Minibinder design against ribonuclease VapC from Planctomycetaceae

Target sequence: MATSGAYLLDTNILVHLIRRSIVGVAIESQFGLASSLNRCVISVVTVGEMYALAKKLNWGGTRQSNLAQLLGQVVWVDISHPDILAAYGDLDDVSSRSGRTMGKNDVWIAATAKVSGATLLTTDGDFDHLHVSHLNRIRIDSRSGQPLP

Starting binder sequence: SERVARVIREIDRALAELPPDSAIARFLRDARAELLRRGEAGLHGLVPLRVRDQAGRVWTVYLPSFPPREQ

Predicted structure:
């Protein structure tokens, strides 16, 4: 089955890209993101998280410029789409019944991935119980920046 | 088909208002090309989403969906 379409980037992926960490550089190289950010989407929830994080971490001019540039090159998916609202409820219920407590923003991101069909790039395992039956994700090793199985 | 033609017209109207190098415009051009190549089959493989630009305007883009179940 061929992978197609856009990548949905979660907050942790964006932080790595903006910091230009070893992991961030590996992700850019692995997925060609430097040349293909115009095919990346993020949730508006993630935009809010990035603004809050930039303030919390008191990001200076270079990181603020990198953030502004990145946000200008990706598409911001709104959460008000009826299918995304319904998917939020369904995935929250699925997660609870699986014994998994997801952060509320993660449920919004999962709902967006499910409805959009975009491949979610993430560094955490909070979406593992939803892959492949509800969404597609590639889990990135937070130490090496390489895809995990 | 009438649905495909309507979606293409909506895309063209949005493209006329968007900066040509914007991310939204790029997504719309990709969707347009898919619709021209595949007609209804192309539309079936696209998911309409509401997206926002940095000025707060809302647009509809069309993303490739998770591949449908075979057959």
């Amino acid at each position: 089955m061929a992978t197609s379409g856009a990548y949905l980037l979660d907050t942790n992926i964006l932080v790595h890209l903006i910091r230009r960490s070893i992991v961030g550089v590996a992700i850019e190289s692995q997925f060609g993101l430097a040349s293909s950010l115009n095919r990346c989407v993020i949730s508006v929830v993630t935009v809010g998280e990035m603004y809050a994080l930039a303030k919390k971490l008191n990001w200076g001019g270079t990181r603020q410029s990198n953030l502004a540039q990145l946000l200008g090159q990706v598409v911001w998916v709104d959460i008000s789409h009826p299918d995304i609202l319904a998917a939020y409820g369904d995935l929250d219920d699925v997660s609870s019944r699986s014994g998994r407590t997801m952060g509320k923003n993660d449920v919004w991101i999962a709902a967006t991935a499910k409805v959009s069909g975009a491949t979610l790039l993430t560094t955490d395992g909070d979406f593992d119980h939803l892959h492949v039956s509800h969404l597609n994700r590639i889990r990135i090793d937070s130490r090496s920046g390489q895809p995990l199985p | 088909s009438e649905r495909v033609a309507r979606v293409i017209r909506e895309i063209d109207r949005a493209l006329a208002e968007l900066p040509p190098d914007s991310a939204i415009a790029r997504f719309l051009r990709d969707a347009r090309a898919e619709l021209l190549r595949r007609g209804e089959a192309g539309l079936h493989g696209l998911v309409p989403l509401r997206v926002r630009d940095q000025a707060g305007r809302v647009w509809t883009v069309y993303l490739p969906s998770f591949p449908p179940r075979e057959q």

All structures here are computed, and every effect on binding is a prediction drawn from how a model judges the interface, with nothing measured.

1. I24L+R52K is predicted to destabilize the complex. In the starting binder, Arg52 on the first strand forms a backbone hydrogen bond with target Trp76 and a salt bridge with target Asp78. Lys52 keeps the charge but loses both interactions, only grazing Trp76 as the binder settles into a different position. On the second helix, Leu24 meets target Val75 more fully than isoleucine does. The lost strand contacts are the likelier cause, though the edits are not tested separately. The starting design remains the parent sequence.

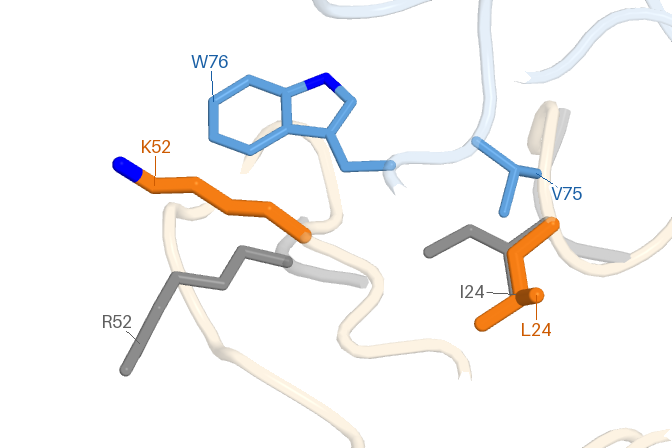
R52K and I24L near target Val75 and Trp76, with the old binder laid onto the new pose, old side chains in gray, new ones in orange and target residues in blue. In every panel, a dashed line is a polar contact in that particular model; the text follows the consensus of the predictions, so the two can differ.

2. L63F is predicted to leave the stability of the complex about the same. Leu63, on the binder's second strand, only brushes target Ala6, Val41 and Ser116, while the larger phenylalanine rests against Val41 and Ser116. Nearby, binder Val51 loses contact with target Trp76, which may offset the gain. The edit is not kept.

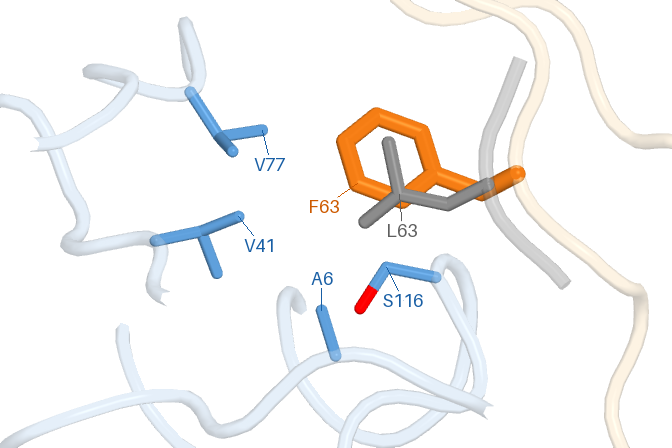
L63F with target Ala6, Val41, Val77 and Ser116.

3. F27L+S65P is predicted to stabilize the complex. Phe27, on the binder's second helix, spreads across target Ala6, Asn38, Arg39, Val41 and Val75, whereas leucine retains only Val75. In the loop after the second strand, Ser65 skims target Ser116 and Gly117, and its replacement, proline, sits against target Val115. Binder Ile24, Val47 and Gln54 also gain contacts with target Val75, His81 and Leu71, respectively, although binder Leu49 loses target Val77. Proline may stiffen the loop and leucine may let the helix seat better, but neither can be credited alone. This mutant becomes the parent sequence.

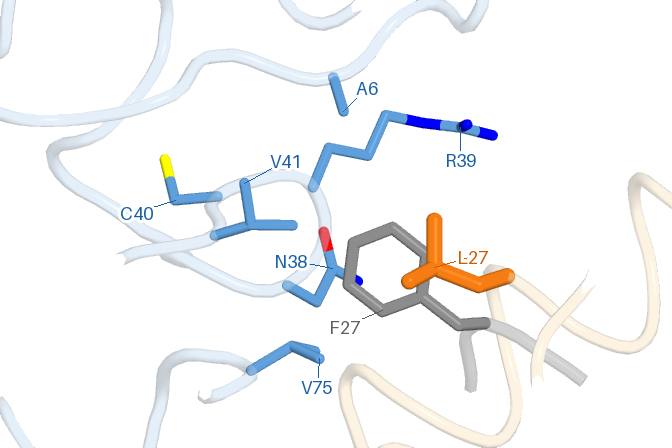
F27L with target Ala6, Asn38, Arg39, Val41 and Val75.

4. With Q54A, the predicted stability hardly changes. Gln54, in the loop following the binder's first strand, hydrogen-bonds to the backbone of target Ala68 and lies against target Leu71, Gly72 and Trp76. Alanine gives up the bond and barely reaches those neighbors, so the glutamine's contacts seem to contribute little overall. The parent sequence keeps Gln54.

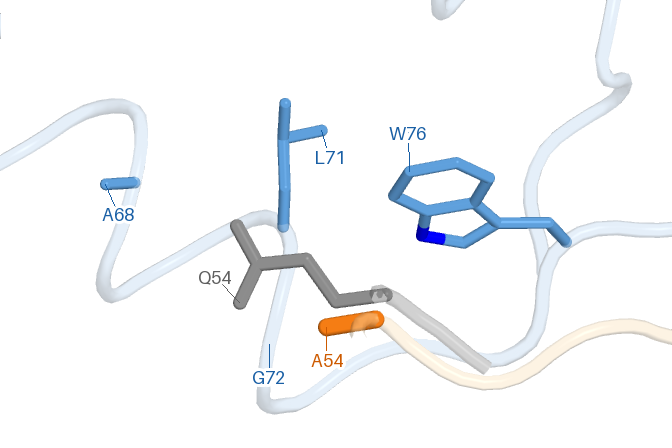
Q54A with target Ala68, Leu71, Gly72 and Trp76.

5. F66S is predicted to destabilize the complex. Binder Phe66 nestles among target Val132, His134, Leu135 and Asn136, while its backbone hydrogen-bonds to target Lys114. Serine loses all of this and bonds to target Gly117 and Thr119 as the binder moves. The new polar contacts apparently cannot replace a large ring covering a partly hydrophobic patch, and the edit is dropped.

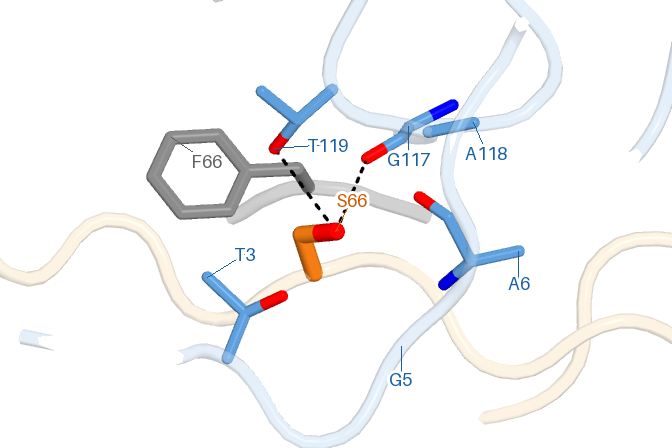
F66S near target Gly117, Ala118 and Thr119, with the old binder laid onto the new pose.

6. A large destabilization is predicted for R52P, and the binder can no longer be placed reliably. Proline has no charge to pair with target Asp78 and no backbone NH to donate, and its ring fits poorly in a strand. It probably disrupts the pairing with target Trp76 as well as removing the salt bridge. Arg52 stays in the parent sequence.

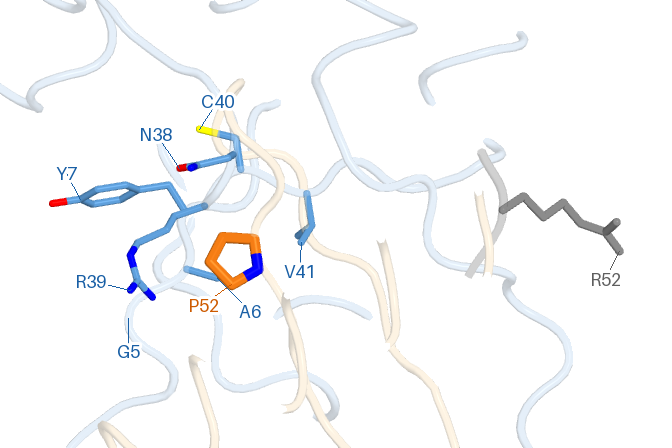
R52P, with the mutant laid onto the earlier design's pose and target Ala6, Asn38, Arg39 and Val41 among the residues drawn.

7. I24V+P65L is predicted to destabilize the complex severely. Binder Val24 has only a slight hold on target Val75, and binder Leu65 exchanges the proline's contact with target Val115 for a glancing one with Ser116. The binder shifts, and its Val47 and Leu49 both come away from target His81. A more flexible loop could explain this, but the share due to each edit is unknown. Neither is kept.

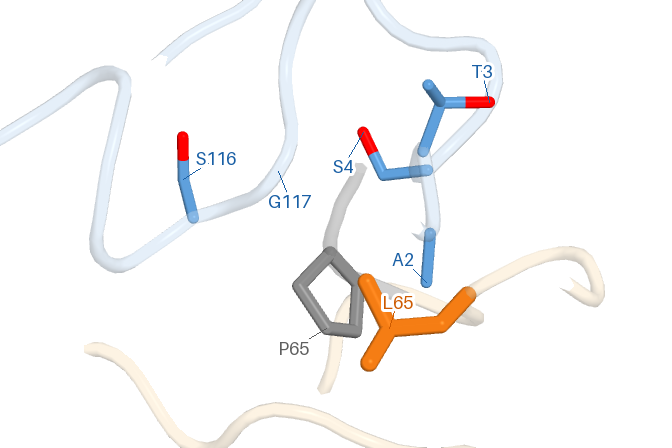
P65L near target Ser4, Ser116 and Gly117, with the old binder laid onto the new pose.

8. For L46Q+L49I, the prediction is a strong destabilization, with no dependable binding arrangement. Binder Leu46 is a loop residue without consistent target contact, while Leu49, on the first strand, lies against target His81 and Ser116. Isoleucine branches closer to the backbone and may fit that site poorly. Alternatively, a polar glutamine at position 46 may unsettle the binder's own fold. The parent sequence retains both leucines.

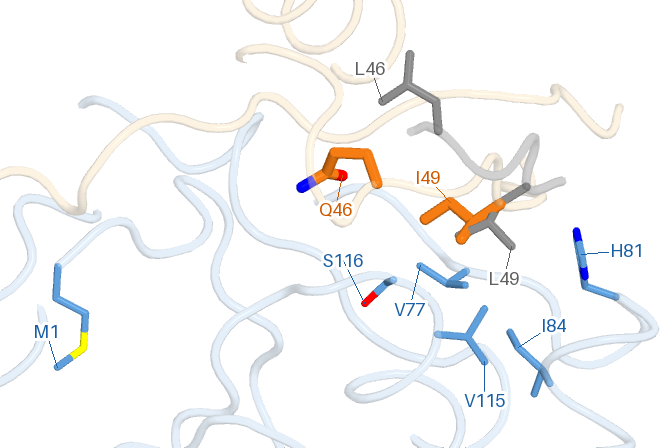
L49I and L46Q with target Val77, His81, Ile84, Val115 and Ser116.

9. P68E is predicted to destabilize the complex. Pro68, near the binder's C-terminus, lightly touches target Met1 and Ala2, and glutamate finds no lasting partner. The binder moves, and its Val47 and Pro48 lose their interactions with target His81. The proline's own contacts seem too slight to explain the result, so its role may be to restrain the loop carrying Phe66. The edit is discarded.

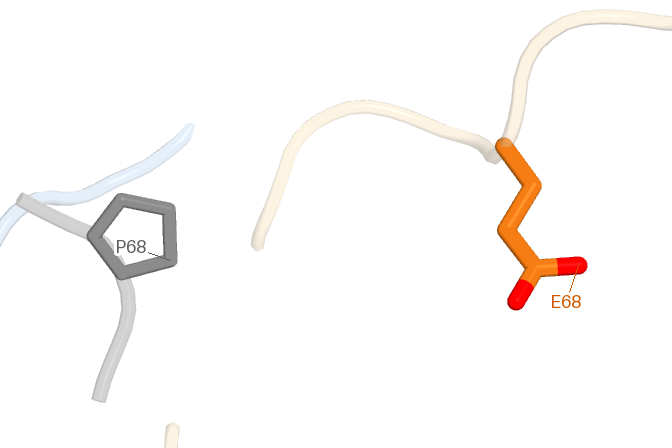
P68E, with the old binder laid onto the new pose and no target residue close enough to be drawn.

10. L27Y+Q54P is predicted to destabilize the complex greatly. Binder Tyr27 keeps the leucine's contact with target Val75 and adds hydrogen bonds to the backbone of target Asn38, Arg39 and Cys40. Binder Pro54 retains only target Trp76, and the repositioned binder loses contacts with target His81. Since alanine is tolerated at position 54, the missing glutamine contacts are an unlikely explanation. Backbone strain from proline or displacement by the bulky tyrosine is more plausible. The parent sequence is unchanged.

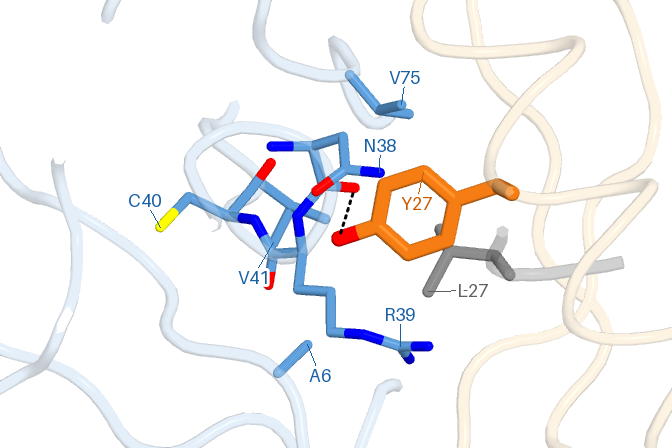
L27Y with target Asn38, Arg39, Cys40 and Val75.

11. V51W is predicted to destabilize the complex so heavily that no trustworthy placement remains. Val51 sits within the binder's first strand, against target Val75, Trp76 and Val77. Valine suits a strand and takes little room, whereas tryptophan is probably too large to let the two backbones meet. Val51 is retained.

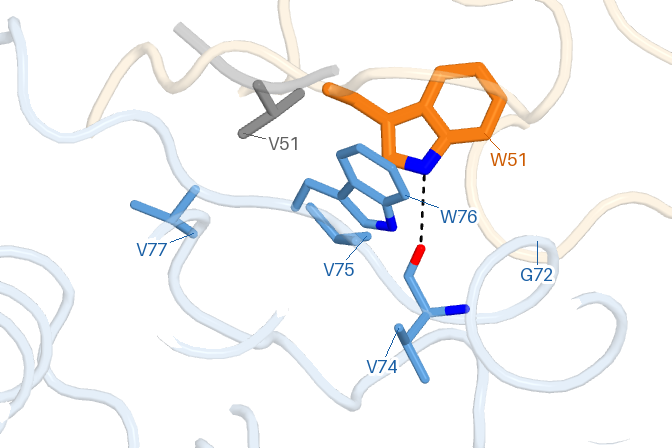
V51W with target Val74, Val75, Trp76 and Val77.

12. D30Y is predicted to cause a major destabilization. Asp30, on the binder's second helix, forms a salt bridge with target Arg39, while tyrosine makes no consistent contact. The binder slides, separating its Ile24 from target Val75 and its Val47 from target His81. Both the lost charge and the added bulk could contribute, and this mutant cannot distinguish them. It is not carried forward.

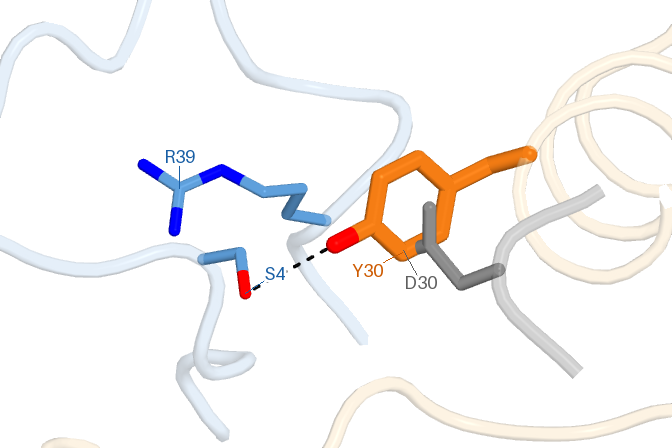
D30Y with target Ser4 and Arg39.

13. The complex is predicted to be destabilized by R38L. Binder Arg38, on the second helix, only grazes target Met1, and leucine has no regular contact at all. Even so, the binder shifts and loses contacts with target Val75 and His81. The contacts at position 38 do not explain this, and the parent sequence keeps the arginine.

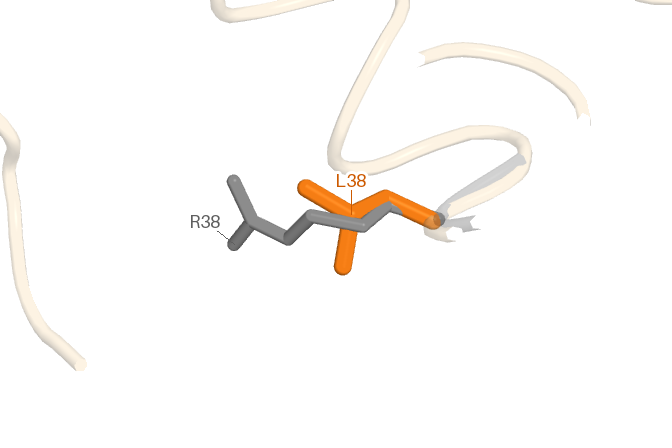
R38L, with the old binder laid onto the new pose and no target residue near enough to be drawn.

14. Q54L+P65A is predicted to destabilize the complex sharply. Binder Leu54 stays against target Gly72 and Trp76 but loses Leu71 and the hydrogen bond to Ala68. Binder Ala65 leaves target Val115 and just reaches Gly117. On either side of it, Pro64 and Phe66 lose backbone-to-backbone hydrogen bonds with target Gly117 and Lys114, respectively. Together with mutant 7, this suggests that Pro65 holds the loop in shape, although both mutants contain a second edit. The parent sequence stands.

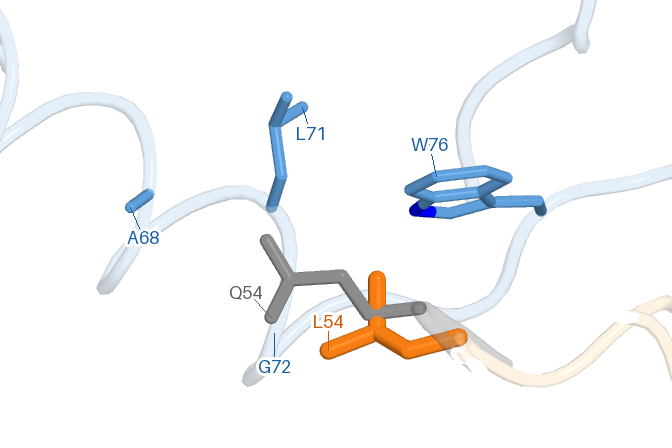
Q54L with target Ala68, Leu71, Gly72 and Trp76.

15. L63F, now made alongside Leu27 and Pro65, is predicted to stabilize the complex. Binder Leu63 contacts target Ser116, and phenylalanine extends to target Val41 as well. Binder Leu49 also gains target Val77, Ile84 and Val115, while binder Pro64 gives up its backbone bond to target Gly117. The ring appears to consolidate the hydrophobic packing around the strands. Since the same edit is neutral in mutant 2, its benefit seems to depend on F27L, S65P or both. This mutant becomes the parent sequence.

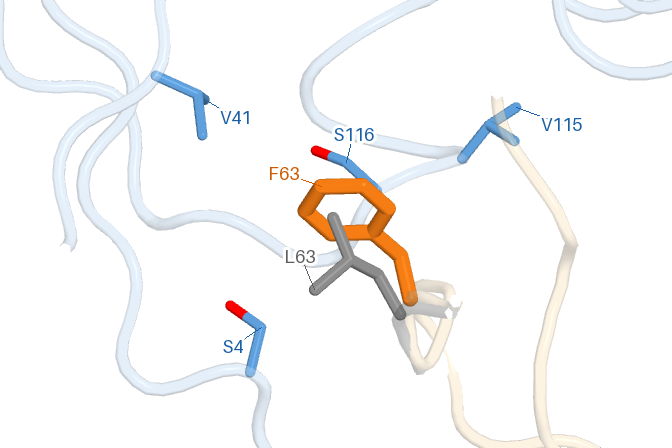
L63F with target Ser4, Val41, Val115 and Ser116.

16. I24A+G42A is predicted to stabilize the complex further. Binder Ala24 still contacts target Val75 despite its smaller size. Its neighbor Ala23 gains a backbone hydrogen bond with target Asn38 and a contact with Arg39, and binder Leu27 reaches target Ser4, suggesting that the helix has reseated. The salt bridge from binder Asp30 to target Arg39 disappears, so it is evidently dispensable in this arrangement. Position 42, on the binder's third helix, has no persistent target contact with either residue, though alanine generally favors a helix more than glycine does. Either edit could be responsible, and both are kept.

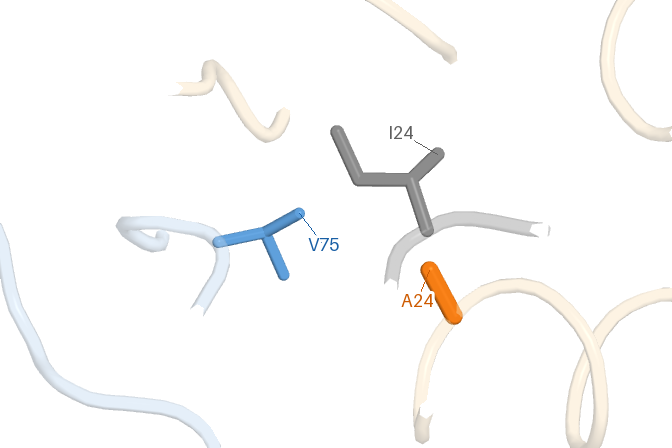
I24A with target Val75.

The best design is mutant 16, which carries I24A+F27L+G42A+L63F+S65P. It is predicted to form a much more stable complex than the starting binder, and its interface is modelled with confidence.

Final binder sequence: SERVARVIREIDRALAELPPDSAAARLLRDARAELLRRGEAALHGLVPLRVRDQAGRVWTVYFPPFPPREQ

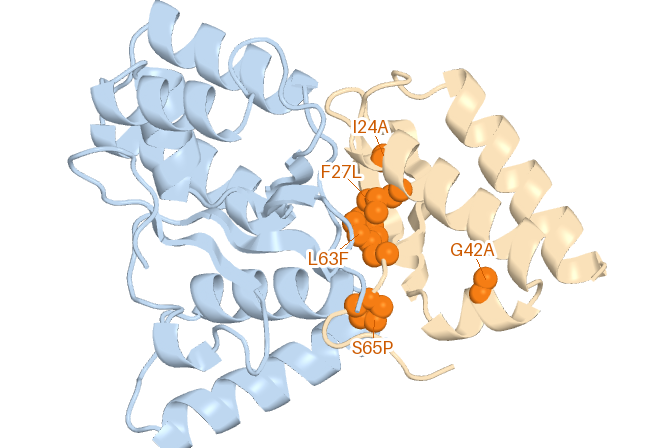
The whole final complex, with the target in pale blue, the binder in pale orange and the side chains that differ from the start as orange spheres.

The predictions favor a binder whose first strand pairs with the target from Trp76 to Asp78, through the backbones of binder Arg50 and Arg52. That strand does best with a compact valine at position 51 and an arginine at 52 that reaches target Asp78. Binder Leu49 fills the largely hydrophobic site formed by target Val77, His81, Ile84, Val115 and Ser116, with binder Val47 beside it. Many of the poorer mutants lose contact with target His81, making that contact a useful feature to watch.

On the second strand and the loop beyond it, the predictions favor phenylalanine at binder position 63 once Leu27 and Pro65 are present, and a large ring at 66 against target Val132 and His134 to Asn136. Prolines at binder positions 65 and 68 probably help hold that loop in place. Along the second helix, the best design presents modest nonpolar side chains, Ala24 and Leu27, although neither is tested alone. Binder position 54 accepts glutamine or alanine.

The predictions argue against tryptophan at binder position 51, proline at 52, serine at 66 and tyrosine at 30. They also caution against treating peripheral residues such as binder Arg38 and Pro68 as free to change. New hydrogen bonds, like those of binder Ser66 and Tyr27, are no assurance of better predicted binding when the binder shifts and gives up its existing packing.